The target was a crenarchaeal protein from Thermoprotei, possibly a single domain of it.

Target sequence: MGGKHGKYAYVLRNDGWYVKVRVLKSREENDPARYIVVGPKRKDVPPTYPVLREDDVPEEVKKQLYTV

Starting nanobody, numbered sequentially along the chain: EVQLVESGGGLVQAGGSLRLFCAASGFTLSRYHVAWLRQAPGKRREWVAYIDFFGRTLYADSVRDRFTISRDNAKNTVSLQMNSLKPEDTAIYFCAADKLVYIDGLDDEGQYAHWGQGTQVTVSS

Modelled complex:
């Protein structure tokens, strides 16, 4: 049985910047380890990546989004 | 209670048009990516149209230029305008939504957290 692999997405911070993350979808939505912040921040979203809002990630991840 | 409800299905002659609606209750659809999928008798469920929360759209080749997906965040709805309908468009149409949808897996039912019950579209020849 193969496991799920992480894929990239961007998180839109409330200040308008996008931060690239790797998402491990096999982890629960409220698990901070589901999201690995890659950065750096960007002003635009590449069209092939999904986007999450910062309020939809755990608080620990949200703090990490602002360190990049 | 969190719920998606489809409406607007029915019987139409080939070449006709229908508009389907997907209404959300119990949650704010504007934070979600939404897909329409359809299932004809004896066939697997397949995506036909997709809209992300920014409003960017994608269509399956079989419906390109005939179907238009749009969202109305003020009404908490997504709609599917279906023009130039063909008998092969006959199916149950479902709306499905998730906060995170990868476009290389739009047919993957496991991507979507919320599903409607479906609405029947029947296109007579």
């Amino acid at each position: 049985m193969g496991g799920k692999h992480g894929k990239y997405a961007y998180v839109l911070r409330n200040d308008g910047w996008y931060v690239k993350v790797r998402v491990l979808k096999s982890r629960e939505e409220n698990d901070p380890a589901r999201y690995i912040v890659v950065g750096p921040k960007r002003k635009d979203v590449p069209p092939t990546y999904p986007v999450l809002r910062e309020d939809d990630v755990p608080e620990e991840v949200k703090k990490q989004l602002y360190t990049v | 209670e969190v719920q998606l409800v489809e409406s607007g299905g029915g019987l139409v002659q080939a070449g006709g048009s229908l508009r389907l609606f997907c209404a959300a209750s119990g949650f704010t659809l504007s934070r979600y990516h939404v897909a329409w999928l359809r299932q004809a008798p004896g066939k697997r469920r397949e995506w036909v149209a997709y809209i992300d929360f920014f409003g960017r759209t994608l269509y399956a080749d079989s419906v390109r230029d005939r179907f238009t997906i749009s969202r109305d965040n003020a009404k908490n709805t997504v709609s599917l305008q279906m023009n130039s309908l063909k008998p092969e468009d006959t199916a149950i149409y479902f709306c499905a939504a998730d906060k995170l949808v990868y476009i290389d897996g739009l047919d993957d039912e496991g991507q979507y957290a919320h599903w409607g019950q479906g609405t029947q579209v029947t296109v007579s020849s």

All structures and binding effects described here were computed, not measured.

The first design, R31Y/L100D/Q111V, was predicted to weaken binding. In the starting nanobody, Arg31 in CDR1 formed a salt bridge with target Asp56, although it also sat near the like charge of target Arg53. In CDR3, Leu100 rested against target Val23, Lys25, Pro50 and Leu52, while Gln111 only grazed that lysine. The variant had no reliable pose. Placing a carboxylate in a largely nonpolar patch was a plausible cost, but the substitutions were not tested separately. The starting sequence remained the baseline.

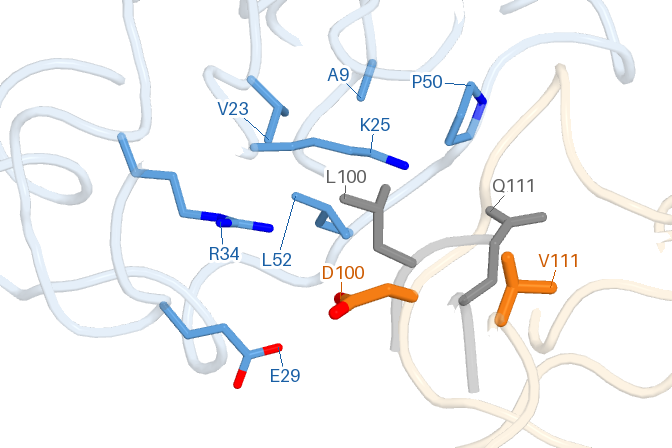
L100D and Q111V near target Val23, Lys25, Pro50 and Leu52, with old side chains in gray, new ones in orange and target residues in blue. Throughout, dashed lines are the polar contacts of just the one model drawn; only those that persist from model to model count as bonds in the text.

With V101I/I103P in CDR3, the modelled interaction got stronger. Binder residue 101 only brushed target Pro50, whether valine or isoleucine. The visible change was at 103, where isoleucine had skimmed target Thr48 and proline now lay against Thr48, Tyr49 and Pro50. Proline offers a compact ring and restricts the backbone, which may have helped CDR3 fit this target loop. Elsewhere, binder Arg56 gained a hydrogen bond to the backbone of target Val45, and binder Leu58 met target Thr48. Both substitutions entered the baseline.

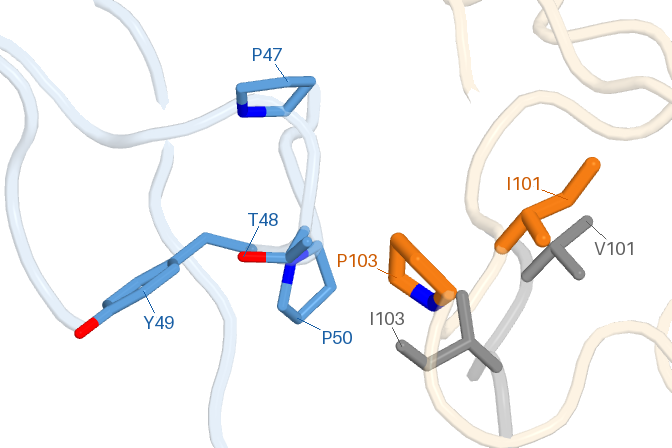
V101I and I103P beside target Pro47, Thr48, Tyr49 and Pro50.

L100I/I101L was predicted to weaken binding greatly and was dropped. Binder Leu100 had contacted target Val23, Pro50 and Leu52, whereas Ile101 was peripheral. The variant could not be placed with confidence. Since exchanging these isomers preserves size and hydrophobicity, the likely issue was shape: isoleucine branches closer to the backbone than leucine does.

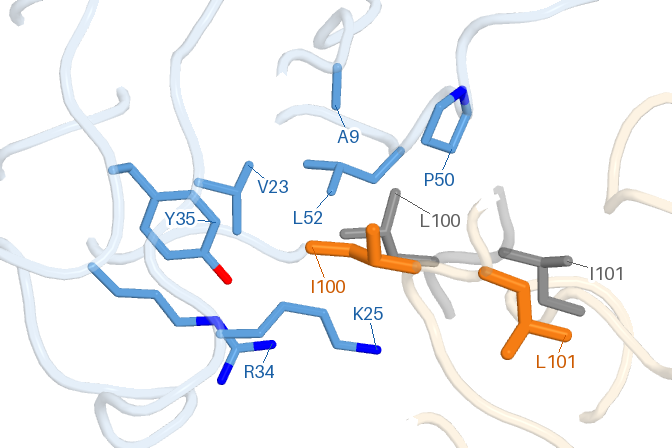
L100I and I101L with target Val23, Lys25, Pro50 and Leu52.

L100R/P103G made the modelled interaction much weaker, leaving the baseline unchanged. No dependable pose emerged, so the explanation rests on the old contacts. Arginine would bring a charge to the target's Val23 and Leu52 patch, while glycine would loosen CDR3 and remove the ring that had met target Thr48, Tyr49 and Pro50.

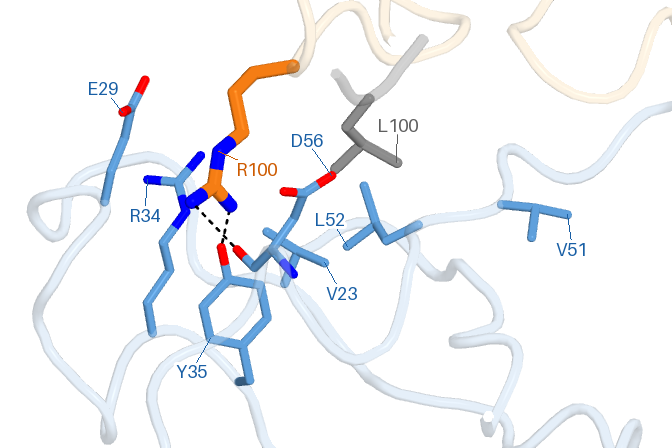
L100R among target Val23, Glu29, Arg34 and Leu52.

With F53W/Y102I, predicted binding weakened sharply, and the design was not kept. Binder Phe53 in CDR2 had covered the target strand from Val51 to Arg53, and Tyr102 in CDR3 had leaned on target Lys7 and Pro50. The new contacts were uncertain. Tryptophan may have been too bulky for the strand, or isoleucine a poor replacement for a flat aromatic ring.

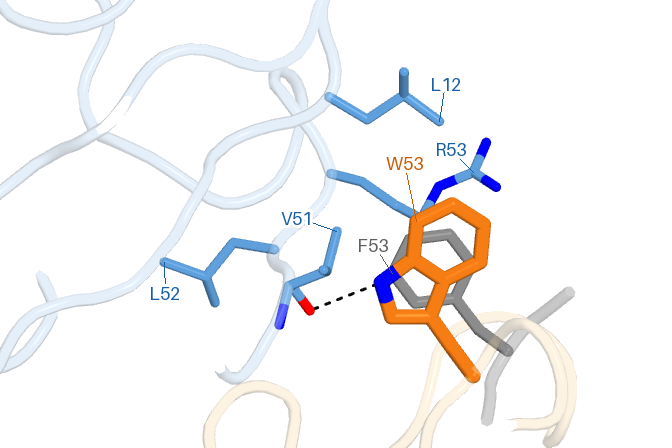
F53W beside target Leu12, Val51, Leu52 and Arg53.

The design H33D/F53L/Y102E gave a far weaker modelled interaction and was set aside. Binder His33 in CDR1 had hydrogen-bonded to the backbone of target Val51. That histidine was replaced along with the rings at 53 and 102, and no convincing complex resulted. The nearby target Lys7 might seem to invite a glutamate, but any attraction was evidently insufficient in this combination.

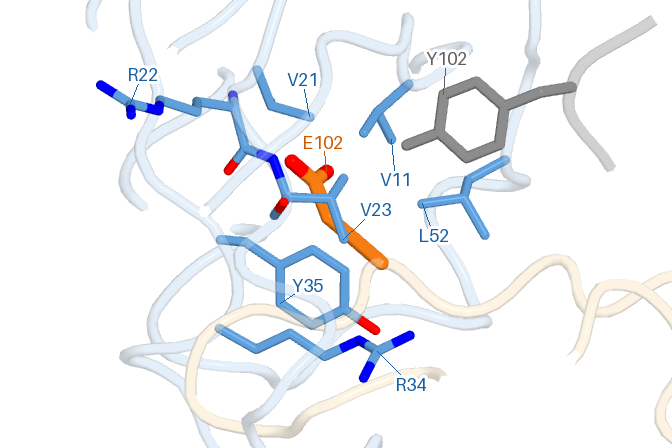
Y102E, with the variant laid onto the baseline's pose, shown with target Val21, Arg22, Val23 and Leu52.

F53I/K99W/Y102I was also predicted to weaken binding greatly, so the baseline held. Binder Lys99 in CDR3 had formed a salt bridge with target Asp56, which neutral tryptophan cannot do. The isoleucines meanwhile removed the aromatic faces presented to target Val51 and Pro50. Without a trustworthy pose, these possible costs could not be told apart.

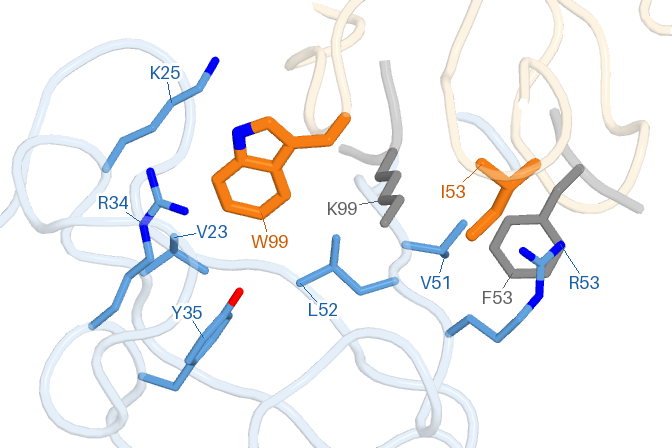
F53I and K99W with target Val23, Val51, Leu52 and Arg53.

With R31W/Y50P/P103R, the modelled interaction became much weaker, and the design was discarded. Binder Arg31 had lain against target Arg53, binder Tyr50 had lightly touched target Pro47, and Pro103 had fitted the adjoining target loop. The variant's placement was unresolved. Proline at binder position 50 could have distorted the start of CDR2, while a long, charged arginine at 103 may have fitted poorly where a small ring had been.

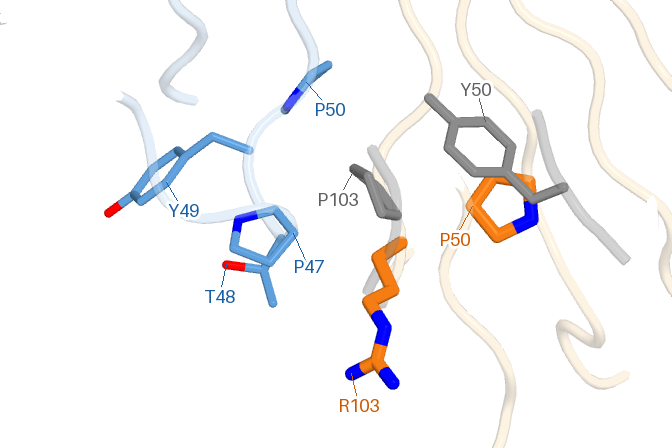
Y50P and P103R near target Pro47, Thr48, Tyr49 and Pro50.

H33D/F54I/Y102W was predicted to strengthen binding and became the baseline. Binder Trp102 kept the tyrosine's contacts with target Lys7 and Pro50 and spread onto Tyr8, Ala9, Val23 and Lys25. In contrast, Asp33 lost the hydrogen bond to target Val51, and Ile54 in CDR2 only skimmed target Leu12 and Tyr18, where phenylalanine had sat firmly. Binder Arg56 shifted its hydrogen bonding from the backbone of target Val45 to that of Pro46 and Tyr49. The broad indole was a tempting explanation, but contacts alone could not assign the credit.

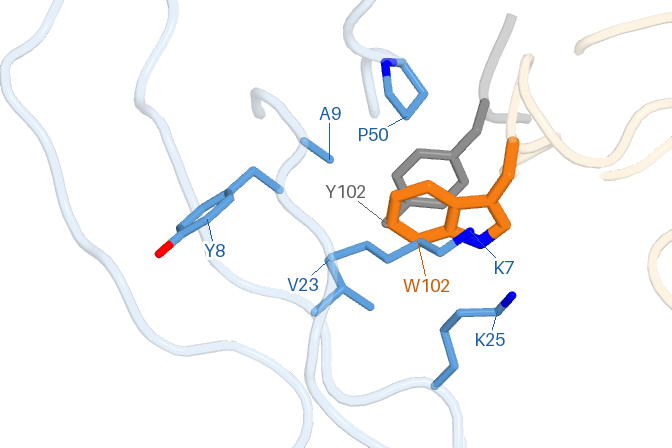
Y102W with target Lys7, Tyr8, Ala9, Val23, Lys25 and Pro50.

D33H/W102Y reversed two of those substitutions, and the modelled interaction got stronger again. Binder His33 regained its hydrogen bond to the target Val51 backbone and also pressed against that residue. Tyr102 covered less than tryptophan had, meeting target Lys7, Lys25 and Pro50, while Ile54 settled onto target Leu12 and Tyr18. This new baseline differed from the V101I/I103P design only by F54I, which isolated that substitution as a predicted gain.

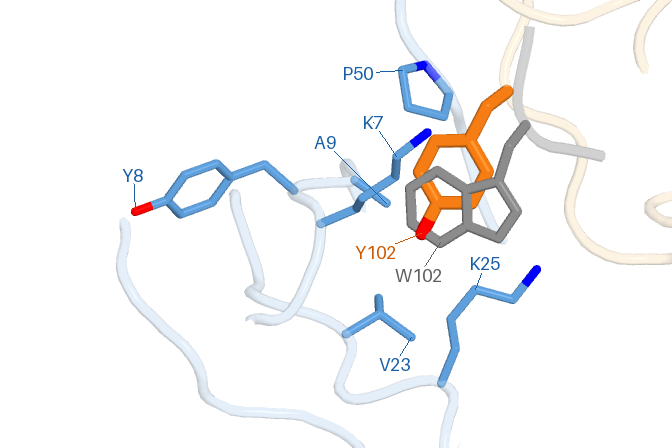
W102Y with target Lys7, Tyr8, Ala9, Val23, Lys25 and Pro50.

H33D/E109S was predicted to weaken binding substantially and was not carried forward. Binder residue 109 made no consistent target contact in either form. Asp33 again lost the hydrogen bond to target Val51, while Ile54 slipped from target Leu12 and Pro103 from target Tyr49. Position 33 was therefore the likelier cause. Aspartate had appeared in an improved design alongside Trp102, whose wider contacts may have compensated for it.

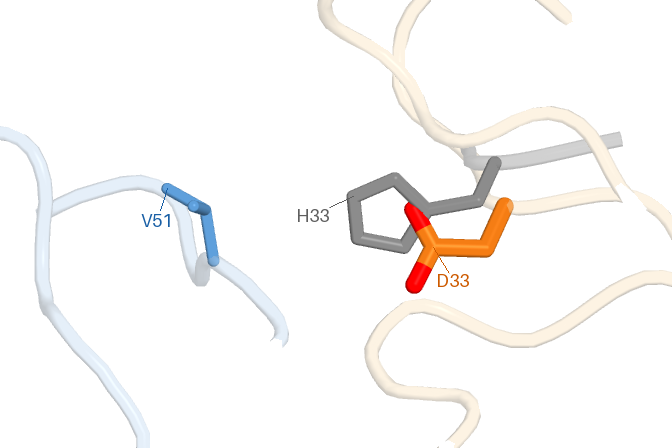
H33D beside target Val51.

With L100V/D104Y, the modelled interaction was far weaker, and the baseline stood. Binder Leu100 had reached target Val23 and Leu52, and Asp104 had made only glancing contact with target Lys7, its salt-bridge partner in the starting design. No reliable arrangement was found. Valine may have been too short for the patch, and tyrosine added bulk while removing a complementary charge.

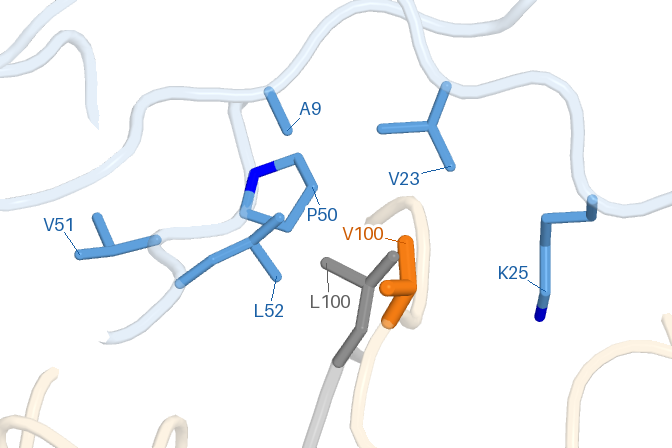
L100V near target Ala9, Val23, Pro50 and Leu52.

R56E/L100F/P103T brought a large weakening in predicted binding and was rejected. Binder Arg56 in CDR2 had rested on target Pro47 and hydrogen-bonded to the Val45 backbone, a donor role that charged glutamate cannot fill. Phenylalanine may also have crowded the Leu100 site, and threonine lacked proline's rigidity. These remained inferences, because the variant's pose was uncertain.

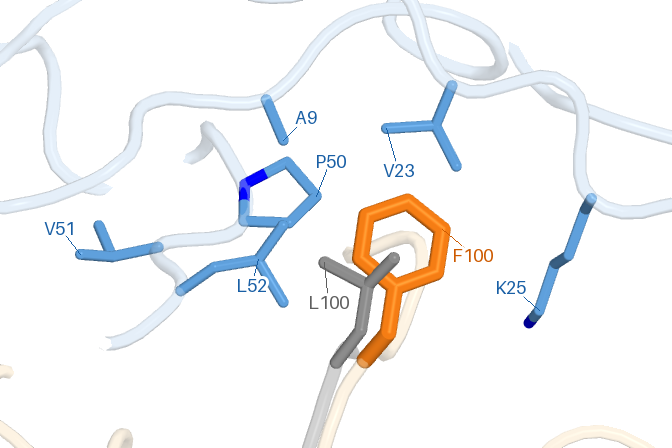
L100F near target Ala9, Val23, Pro50 and Leu52.

L58I/K99N left the modelled interaction much weaker, so neither substitution was kept. Binder Leu58 in CDR2 had spanned target Pro47 and Thr48, but isoleucine retained only Thr48. Binder Lys99 had lain against target Asp56, whereas the shorter, neutral asparagine merely brushed it and its surroundings. Reduced nonpolar contact and lost charge complementarity could both have contributed.

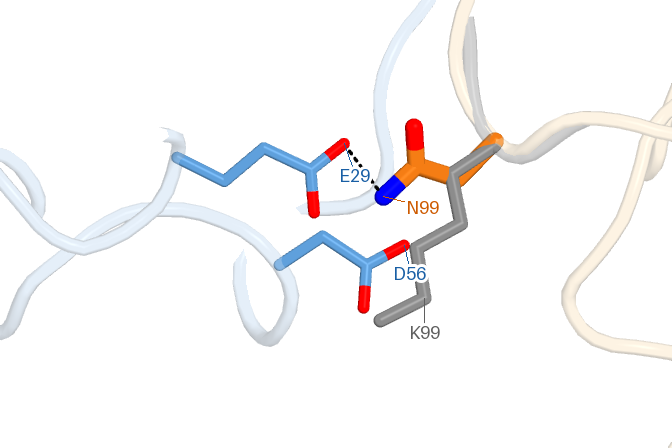
K99N with target Glu29 and Asp56.

F53L/L58V was predicted to weaken binding markedly, and the baseline was retained. Binder Phe53 had contacted target Leu12, Val51, Leu52 and Arg53, of which leucine kept Val51 and Arg53. Val58 no longer held any stable target contact. Binder Arg31 regained its salt bridge with target Asp56, but this apparently did not make up for shrinking both hydrophobic side chains.

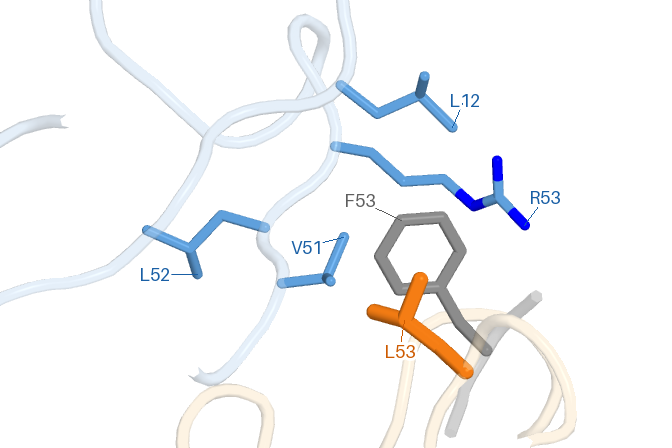
F53L beside target Leu12, Val51, Leu52 and Arg53.

With L100D/P103W, predicted binding was far weaker, and the baseline stayed in place. Binder Leu100 had sat on target Val23 and Leu52, and binder Pro103 on target Thr48, Tyr49 and Pro50. The variant could not be positioned reliably. Aspartate probably suited the nonpolar patch poorly, as suspected in the first design, and tryptophan may have been too large for the site that proline had filled.

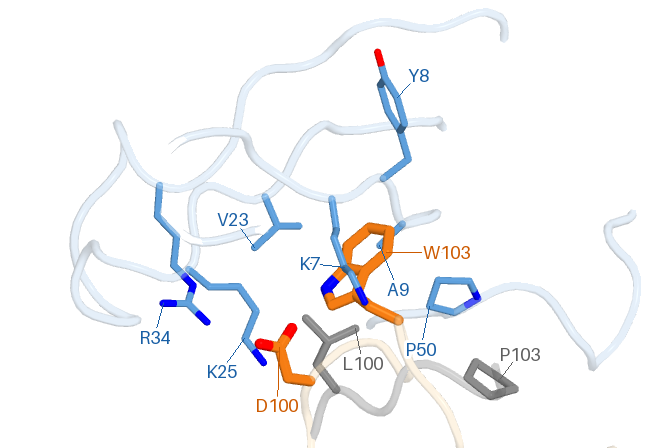
L100D and P103W, with the variant laid onto the baseline's pose, shown with target Lys7, Val23, Lys25 and Pro50.

R31Y/R56Y made the modelled interaction much weaker and was not adopted. Binder Tyr31 stayed against target Arg53 without the like-charge pairing, seemingly a benefit. However, Tyr56 kept the contact with target Pro47 while losing the hydrogen bond to Val45, and binder Leu58 came away from target Pro47 and Thr48. A looser hold on this loop was a plausible cause, although R31Y was never tested alone.

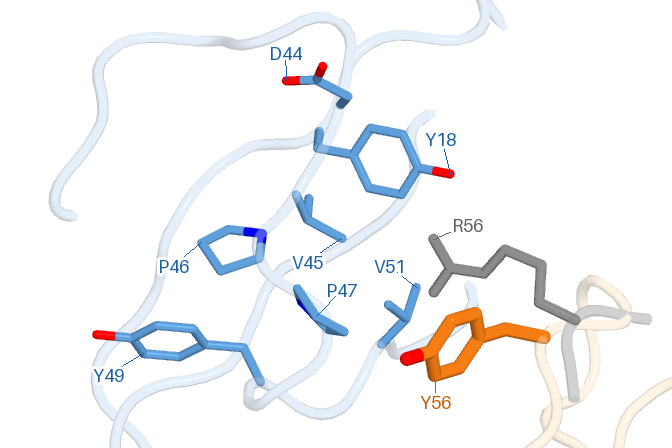
R56Y with target Val45, Pro46, Pro47 and Tyr49.

The best design overall was the baseline reached with D33H/W102Y. It carried F54I/V101I/I103P relative to the start, had a confidently modelled interface, and was predicted to bind far more strongly than the starting nanobody.

Final sequence: EVQLVESGGGLVQAGGSLRLFCAASGFTLSRYHVAWLRQAPGKRREWVAYIDFIGRTLYADSVRDRFTISRDNAKNTVSLQMNSLKPEDTAIYFCAADKLIYPDGLDDEGQYAHWGQGTQVTVSS

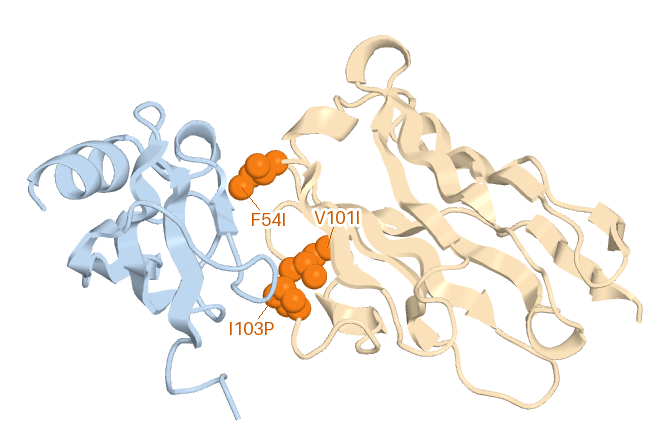
The whole final complex, with the target in pale blue, the binder in pale orange and the side chains changed by F54I/V101I/I103P as orange spheres.

Taken together, the predictions favored a binder that followed the target's stretch from Val45 to Arg53 with closely fitted nonpolar side chains and hydrogen bonds to the backbone. Along the strand, they favored histidine at binder position 33 to bond with target Val51 and phenylalanine at 53 to cover it, with isoleucine rather than phenylalanine at 54 against target Leu12 and Tyr18. Along the loop, they favored arginine at binder position 56 as a hydrogen-bond donor, leucine at 58 for reach, and proline at 103, which arrived together with Ile101. Elsewhere in CDR3, the preferred design had lysine at 99 beside target Asp56, leucine at 100 on target Val23 and Leu52, and an aromatic ring at 102 over target Lys7 and Pro50.

The predictions disfavored every design that replaced binder Leu100, Phe53 or Pro103, or that put a nonaromatic residue at 102. Aspartate at 33 fared poorly unless Trp102 accompanied it. Because substitutions came in groups, these were patterns rather than separate verdicts on each residue. They suggested that hydrophobicity alone was not enough for this target, and that side-chain length and branching had to match as well.